Biochemist: The site is a helical surface where greasy side chains lie among glutamates, an arginine and small polar groups. How does a binder cover the nonpolar parts without stranding a charge? The target is an Hpt domain-containing protein from Shewanella, and the binder is a nanobody.

Target sequence: MIDETILNELTSMLGEESIQRMLIVYTTEVEERLQVLTQVLQAAESANAVDFAEVEIQAHTLKSSSASFGAIEFSSQAEILEHAAKAHDFSTVIEQLRVVNDVGTKTLSFYSQRLAPQG

Starting nanobody: QVQLVESGGGLVQAGGSLRLSCAVSGRTSGIIVMGWFRQAPGKEREFVATILVRLGVTLYADSVKGRFTISRDTAKNMVFLQMNSLKIEDTALYYCAVPERLGGRFVDDVDAYDYWGQGTQVTVSS

The predicted pose of the binder on its target:
């Protein structure tokens, strides 16, 4: 799920304090983007309508930011979602919205353990 | 709409302790982060502490690290700031705050926060 080699290389280059600040930004961005995607899923289930452009933008950003921090499975699932949204593939988008939420939640849990505790 | 109400401020001697509370109401389900800020007379509002609500991660300003502890009670939608070893320079109006969206801003950035309480006064005497 996580390529820790990428994370360890970033930490070596930037230092622990810098990587922790960057991970806080990454995790809060992921949470906000997953909330947007949850709203898209709710609208799709209630109104049979998907904002494909919104899904594509969110998935694209999750793909690239996650790859940068070594979240390789989350990045891969975001890419599948991005391609499905670009193709206007309603059924795949619905399925992948659930997958991305699940993998994203597990990814957040991993990084929360890495982040420094108080004091 | 999110509403925040701080309480627990007061007058305390240097070296003493206070526990501030923040009651959160309204649309609370999307809150990712909650912060405490303070404003001393003649100064700008500054960061004190933040908690990432779901992840439990905390961050503190260097000036309060080791003395203050942020925590929350999810069952009661409350956030707390335990302040120990209080100093005269801790005298300020203390606010709790939440952002509508961080949008990539860091959690200590006062401009990232959109919903604020009215504040609770903490006065530390010698």
């Amino acid at each position: 799920m996580i390529d820790e080699t990428i994370l360890n290389e970033l930490t070596s280059m930037l230092g622990e304090e810098s990587i922790q600040r960057m991970l806080i930004v990454y995790t809060t961005e992921v949470e906000e983007r997953l909330q947007v995607l949850t709203q898209v899923l709710q609208a799709a289930e209630s109104a049979n309508a998907v904002d494909f452009a919104e899904v594509e933008i969110q998935a694209h950003t999750l793909k690239s930011s996650s790859a940068s921090f070594g979240a390789i499975e989350f990045s891969s699932q975001a890419e599948i979602l991005e391609h499905a949204a670009k193709a206007h593939d309603f059924s795949t988008v619905i399925e992948q919205l659930r997958v991305v939420n699940d993998v994203g939640t597990k990814t957040l849990s991993f990084y929360s353990q890495r982040l420094a505790p108080q004091g | 709409q999110v509403q925040l109400v701080e309480s627990g401020g007061g007058l305390v001697q240097a070296g003493g302790s206070l526990r501030l509370s923040c009651a959160v109401s309204g649309r609370t389900s999307g809150i990712i982060v909650m912060g405490w800020f303070r404003q001393a007379p003649g100064k700008e509002r500054e960061f004190v502490a933040t908690i990432l609500v779901r992840l439990g991660v905390t961050l503190y300003a260097d000036s309060v690290k080791g003395r203050f502890t942020i925590s929350r009670d999810t069952a009661k939608n409350m956030v707390f700031l335990q302040m120990n070893s209080l100093k005269i320079e801790d005298t300020a109006l203390y606010y709790c705050a939440v952002p509508e969206r961080l949008g990539g801003r860091f959690v200590d950035d006062v401009d990232a926060y959109d919903y604020w309480g009215q504040g609770t006064q903490v006065t530390v005497s010698s």

Structural biologist: Every structure and binding effect we discuss is predicted by computation, and none is measured at the bench. Numbering runs sequentially along each chain, with no antibody scheme. At the start, the nanobody's CDR1 loop lies near target Glu32 and Gln35, CDR2 reaches from target Thr28 across to Leu108 and Ser112, and CDR3 follows the target helix from Arg21 to Glu32. All substitutions are in the binder.

Biochemist: What does Phe106→Arg do in CDR3?

Structural biologist: It ranks far worse than the starting design. The phenylalanine ring rests against target Arg21, Ile24 and Val25, whereas the arginine variant has no reliable placement. A positive charge probably suits neither the nonpolar patch nor the target arginine beside it.

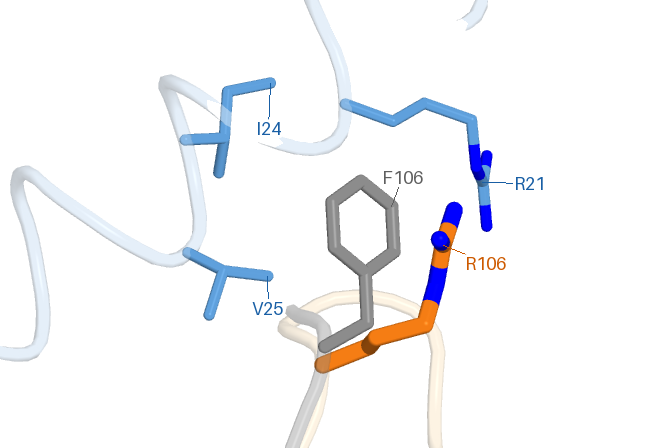
Phe106→Arg laid onto the earlier pose, with the old side chain gray, the new one orange, and target Arg21, Ile24 and Val25 blue. Only one of the repeated predictions is pictured each time, with dashes for its possible hydrogen bonds; only those that persist from model to model count as bonds in the text.

Biochemist: And Gly104→Asp, in the same loop?

Structural biologist: Predicted affinity falls. The glycine backbone hydrogen-bonds to target Glu29, but aspartate makes no lasting contact, and a new contact between binder Leu55 and target Glu31 does not compensate. The two acids may repel, or the loop may need glycine's flexibility.

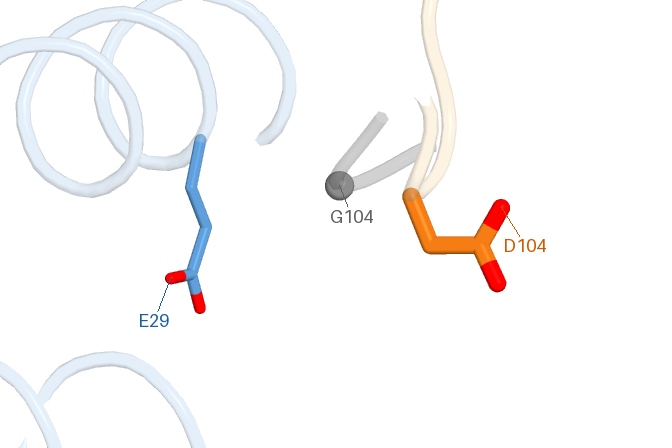
Gly104→Asp beside target Glu29.

Biochemist: How does Phe106→Leu fare?

Structural biologist: Far worse than the start in the ranking. Leucine keeps the position hydrophobic, yet the model can no longer dock the binder with confidence. Greasiness alone seems insufficient, and covering target Arg21, Ile24 and Val25 may take a broad, flat ring.

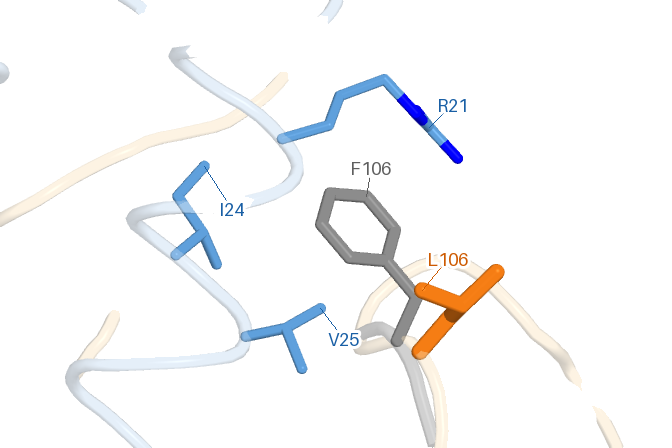
Phe106→Leu with target Arg21, Ile24 and Val25.

Biochemist: Over in CDR1, what about Ile32→Glu?

Structural biologist: Predicted affinity falls steeply. Binder Ile32 nestles among target Thr28, Glu31, Glu32 and Gln35, and with glutamate there, no dependable complex emerges. The likely trouble is an acid placed between target acids, where isoleucine can lie against the carbon portions of their side chains.

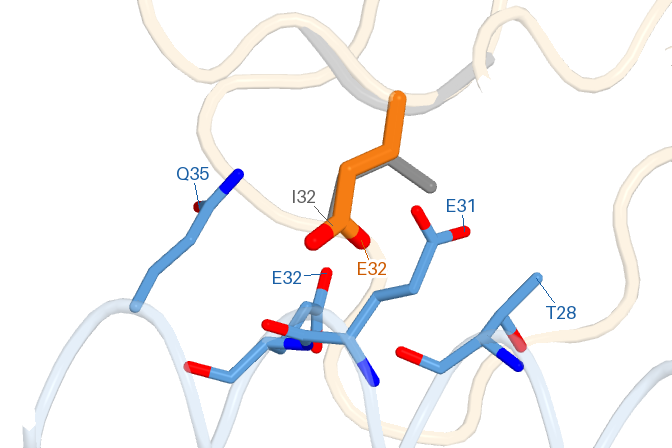
Ile32→Glu superimposed on the earlier pose, among target Thr28, Glu31, Glu32 and Gln35.

Biochemist: And Ile32→Leu?

Structural biologist: This also ranks far worse. Isoleucine's fit against target Thr28 and its neighbours gives way to an uncertain binding mode. Since the two residues are isomers, shape is the probable cause: isoleucine branches right next to the backbone, and leucine one carbon farther out.

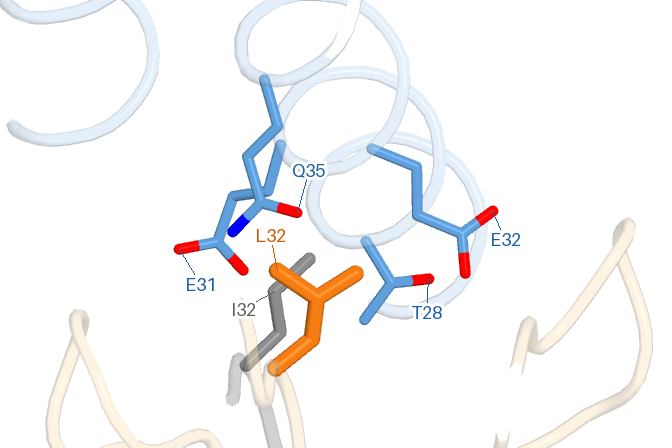
Ile32→Leu among target Thr28, Glu31, Glu32 and Gln35.

Biochemist: What happens with Ile32→Leu + Gly104→His?

Structural biologist: There is a large fall in predicted affinity. The pair alters both the CDR1 packing around target Glu32 and the CDR3 residue bonded to target Glu29, and no trustworthy arrangement results. The leucine is already very costly alone, so histidine's own effect cannot be read.

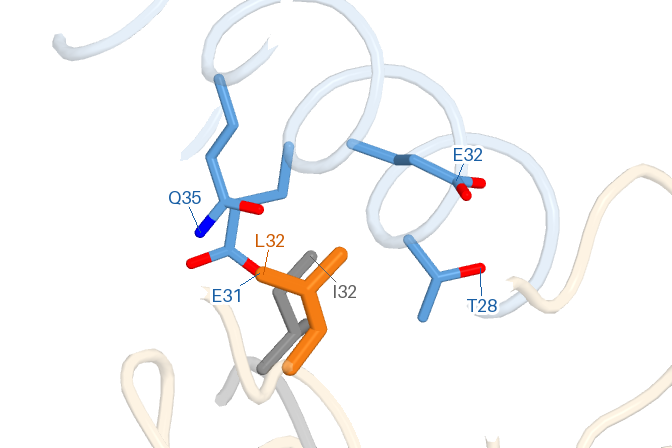
Ile32→Leu from the paired design, with target Thr28, Glu31, Glu32 and Gln35.

Biochemist: And Ile32→Asn + Phe106→Val?

Structural biologist: The design ranks far worse, leaving the start as the running best. Its position on the target is unresolved. Asparagine brings a polar amide to the spot by target Thr28, and valine probably cannot span target Arg21, Ile24 and Val25 as the ring does. Either or both could be responsible.

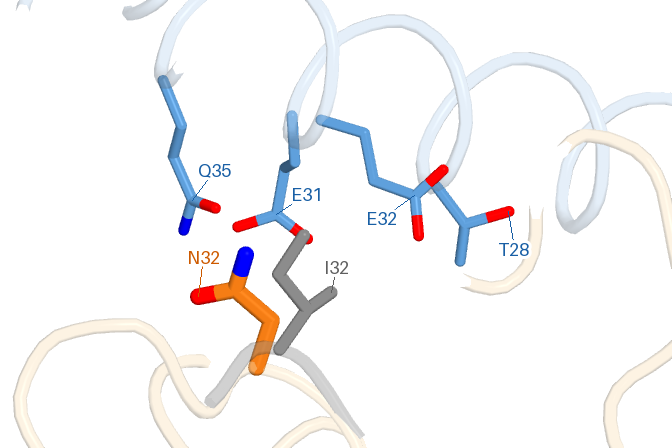
Ile32→Asn placed on the earlier pose, near target Thr28, Glu31, Glu32 and Gln35.

Biochemist: What about Leu55→Phe + Asp108→Glu?

Structural biologist: Predicted affinity rises, and both substitutions carry forward in the new running best. In CDR2, Phe55 keeps leucine's contacts with target Leu108 and Ser112 and adds Ser109. In CDR3, Glu108 preserves the salt bridge to target Arg21. Meanwhile, target Ile24 gains a contact with binder Val57 and loses one with binder Phe106. The ring's wider coverage plausibly helps, but the substitutions arrive together, so neither can take the credit.

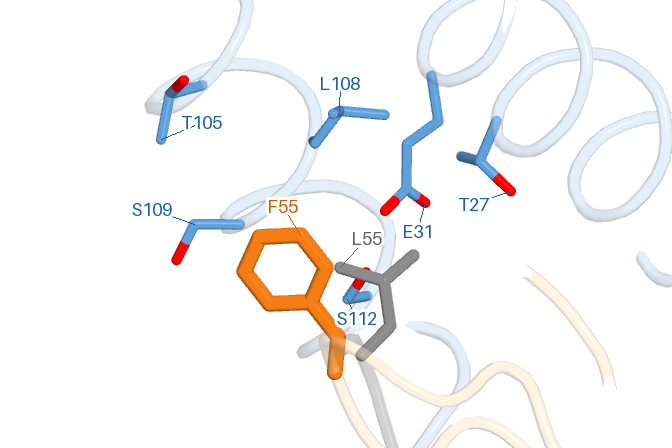
Leu55→Phe with target Thr27, Glu31, Thr105, Leu108, Ser109 and Ser112.

Biochemist: From there, what does Ile32→Glu + Leu59→Asn do?

Structural biologist: It ranks far worse than the running best, with no convincing docked structure. Leu59 in CDR2 ordinarily touches target Ile24, a nonpolar partner that asparagine should suit poorly. Glutamate again puts charge where binder Ile32 meets target Glu31 and Glu32, which might be enough by itself.

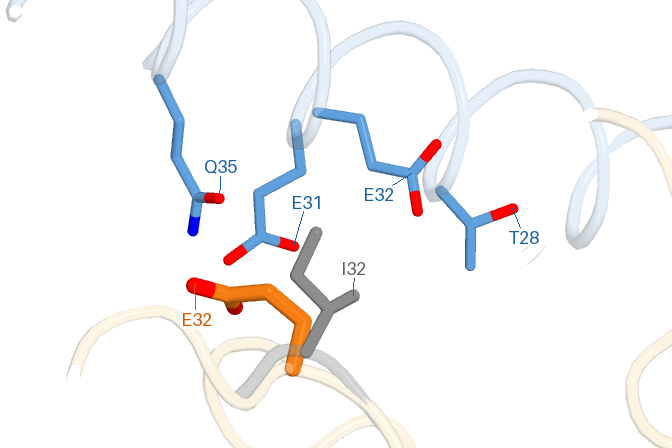
Ile32→Glu overlaid on the earlier pose, beside target Thr28, Glu31, Glu32 and Gln35.

Biochemist: And Leu52→Ile + Leu59→Ile, both in CDR2?

Structural biologist: That design ranks worse. Binder residue 52 still meets target Ile24 and Thr28, and residue 59 still meets Ile24, but binder Val57 loses touch with that same target isoleucine. The altered branching may disturb how the loop settles, though such similar contacts explain the result only in part.

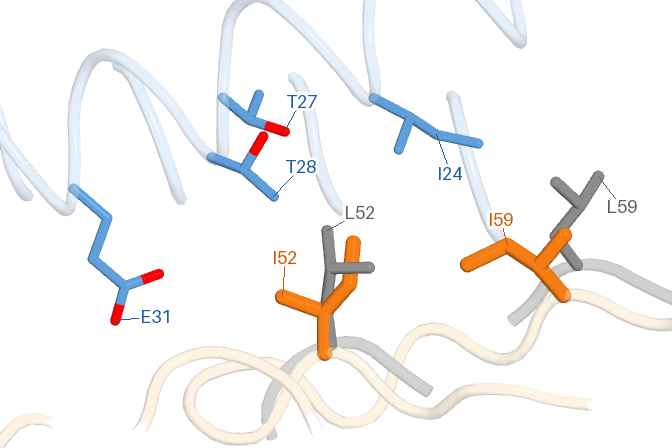
Leu52→Ile + Leu59→Ile with target Ile24, Thr27, Thr28 and Glu31.

Biochemist: How does Phe55→Arg + Val57→Pro compare?

Structural biologist: Predicted affinity falls sharply. In the running best, Phe55 covers target Leu108, Ser109 and Ser112, while Val57 touches target Ile24, Ser112 and Leu115. The variant cannot be placed reliably. Arginine brings charge to a partly greasy surface and proline restricts the backbone, so both are suspects.

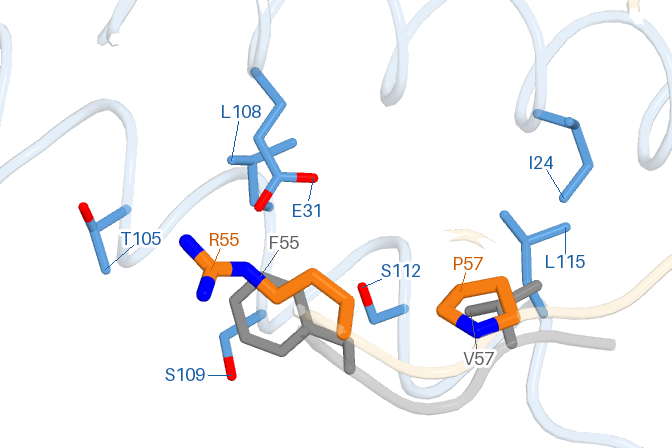
Phe55→Arg + Val57→Pro with target residues including Ile24, Leu108, Ser112 and Leu115.

Biochemist: What of Gly30→Asn + Ile32→Lys in CDR1?

Structural biologist: It ranks far worse. The Gly30 backbone normally hydrogen-bonds to target Gln35, with Ile32 packed alongside, but this variant's pose is too uncertain to interpret. Lysine might look like a partner for target Glu31 and Glu32, yet opposite charge does not rescue this pair of substitutions.

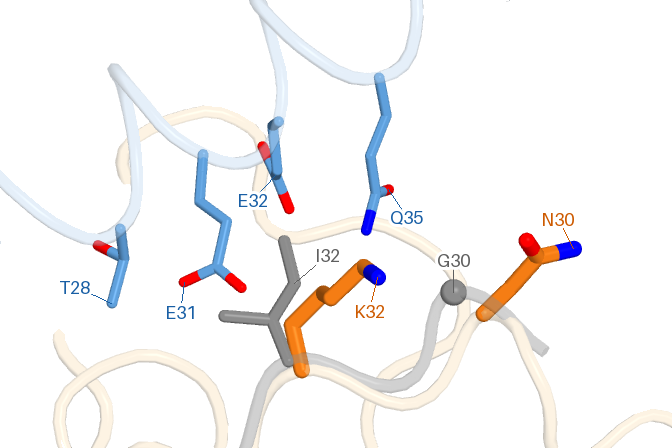
Gly30→Asn + Ile32→Lys set onto the earlier pose, with target Thr28, Glu31, Glu32 and Gln35.

Biochemist: What does Ile32→Leu do alone on the present running best?

Structural biologist: Predicted affinity falls. This time there is a complex to inspect: leucine retains target Glu31 and Glu32 but loses Thr28 and Gln35. That supports the idea that isoleucine's shape lets it reach across successive turns of the helix.

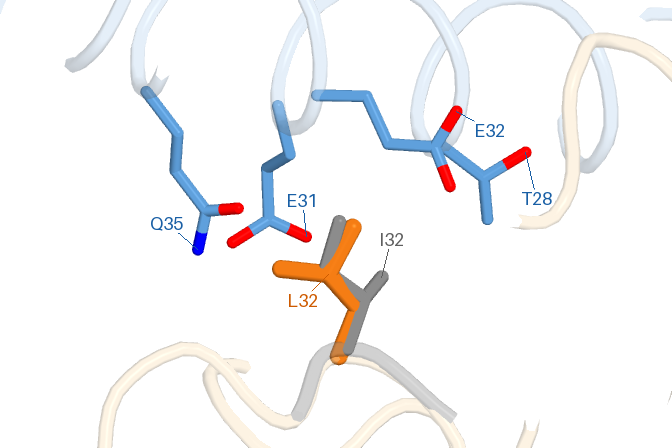
Ile32→Leu against target Thr28, Glu31, Glu32 and Gln35.

Biochemist: And Ile32→Leu + Val57→Ile?

Structural biologist: Together they rank far worse than the running best. Leucine again gives up target Thr28 and Gln35. Ile57 keeps target Ser112 and Leu115 but trades Ile24 for Ala116. Binder Arg54 gains a salt bridge to target Glu31, while binder Gly104 loses its hydrogen bond to target Glu29. The larger residue at 57 seems to add to leucine's cost, perhaps by shifting the binder.

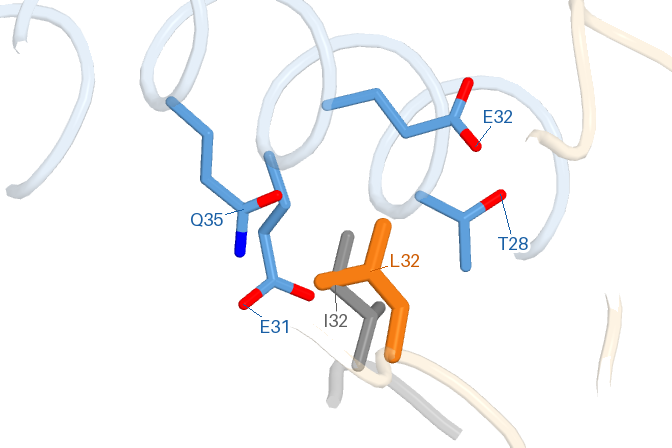
Ile32→Leu from this pair, with target Thr28, Glu31, Glu32 and Gln35.

Biochemist: What happens with Phe55→Trp?

Structural biologist: It ranks better and becomes the running best. Tryptophan keeps the packing against target Leu108, Ser109 and Ser112, extends to Thr105, and hydrogen-bonds to target Glu31. Nearby, binder Leu52 exchanges target Ile24 for Thr27. The indole probably suits this mixed surface because it offers both a larger face and an NH donor, which phenylalanine lacks.

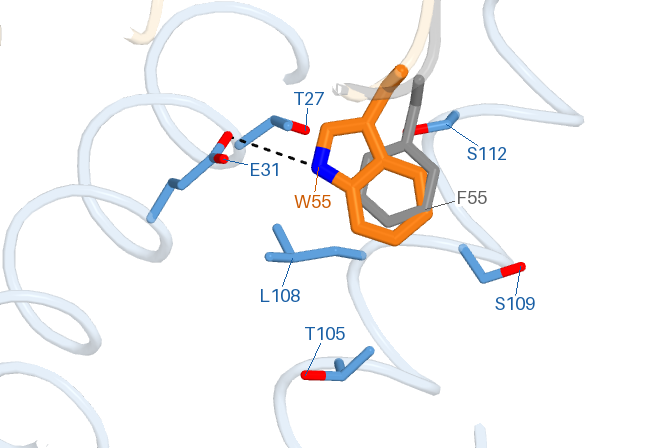
Phe55→Trp with target Thr27, Glu31, Thr105, Leu108, Ser109 and Ser112.

Biochemist: How about Leu52→Phe + Phe106→Val?

Structural biologist: Predicted affinity falls a long way. Leu52 sits against target Thr27 and Thr28, and Phe106 against target Arg21 and Val25, but with both replaced no clear binding mode appears. The added ring might crowd the threonines while valine leaves a gap. Their shares cannot be separated.

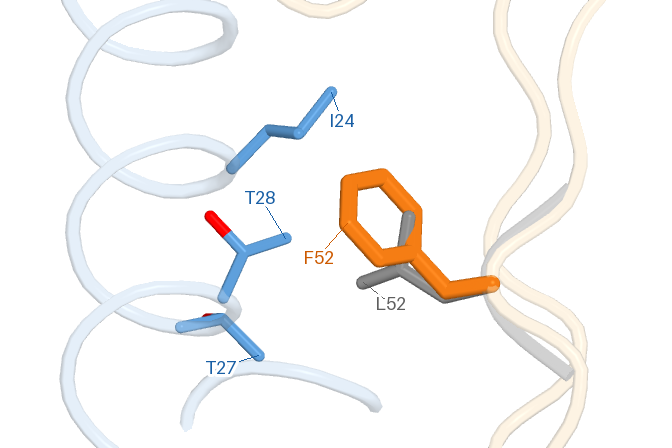
Leu52→Phe mapped onto the earlier pose, near target Ile24, Thr27 and Thr28.

Biochemist: And Gly30→Ala + Gly103→Asp?

Structural biologist: This ranks far worse, without a credible pose. Both glycines use their backbones to hydrogen-bond, Gly30 to target Gln35 and Gly103, in CDR3, to target Glu32. Side chains may obstruct such close approaches, and aspartate would also bring an acid toward target Glu29 and Glu32.

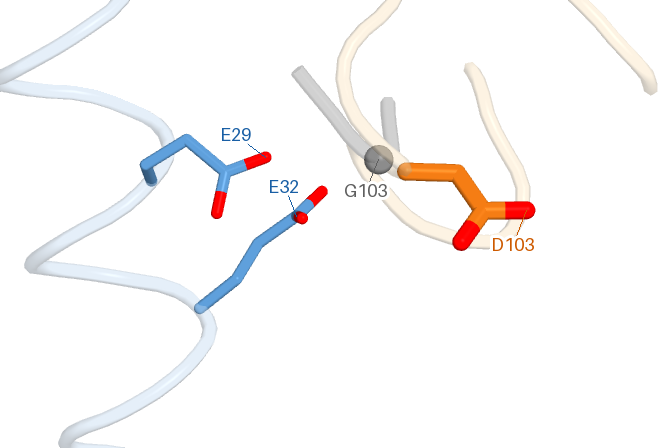
Gly103→Asp laid onto the earlier pose, beside target Glu29 and Glu32.

Biochemist: Which design is best overall?

Structural biologist: The one carrying Leu55→Trp + Asp108→Glu, reached by way of Phe55. It ranks far better than the start, and its interface is predicted with confidence.

Final nanobody: QVQLVESGGGLVQAGGSLRLSCAVSGRTSGIIVMGWFRQAPGKEREFVATILVRWGVTLYADSVKGRFTISRDTAKNMVFLQMNSLKIEDTALYYCAVPERLGGRFVEDVDAYDYWGQGTQVTVSS

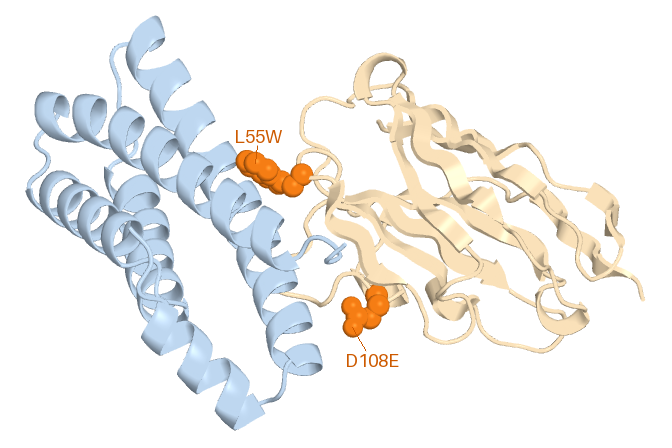
The whole final complex, with the target pale blue, the binder pale orange, and binder Trp55 and Glu108 as orange spheres.

Biochemist: So what does this target want from a binder?

Structural biologist: The predictions favor closely fitted nonpolar side chains, supported by well-placed polar bonds. At binder position 55 they favor a large aromatic, with tryptophan the best of those tried: it lies along the target helix from Thr105 to Ser112 and bonds to target Glu31. Binder position 32 does best with isoleucine, spanning target Thr28 to Gln35, and position 106 with phenylalanine, against target Arg21 and Val25.

Around these, the favored design keeps binder Leu52, Val57, Leu59, Leu102 and Val107 over the patch formed by target Ile24, Thr27 and Thr28. An acid at binder position 108 pairs with target Arg21, although glutamate's advantage over aspartate is unproven. Binder glycines 30, 103 and 104 supply backbone hydrogen bonds, with the case for keeping the first two resting on paired substitutions.

The predictions argue against adding acids opposite the target's glutamates, putting charged or polar groups at the packing positions, and shrinking the ring at binder position 106. Even exchanging leucine and isoleucine calls for caution, since this surface appears to select for shape as well as hydrophobicity.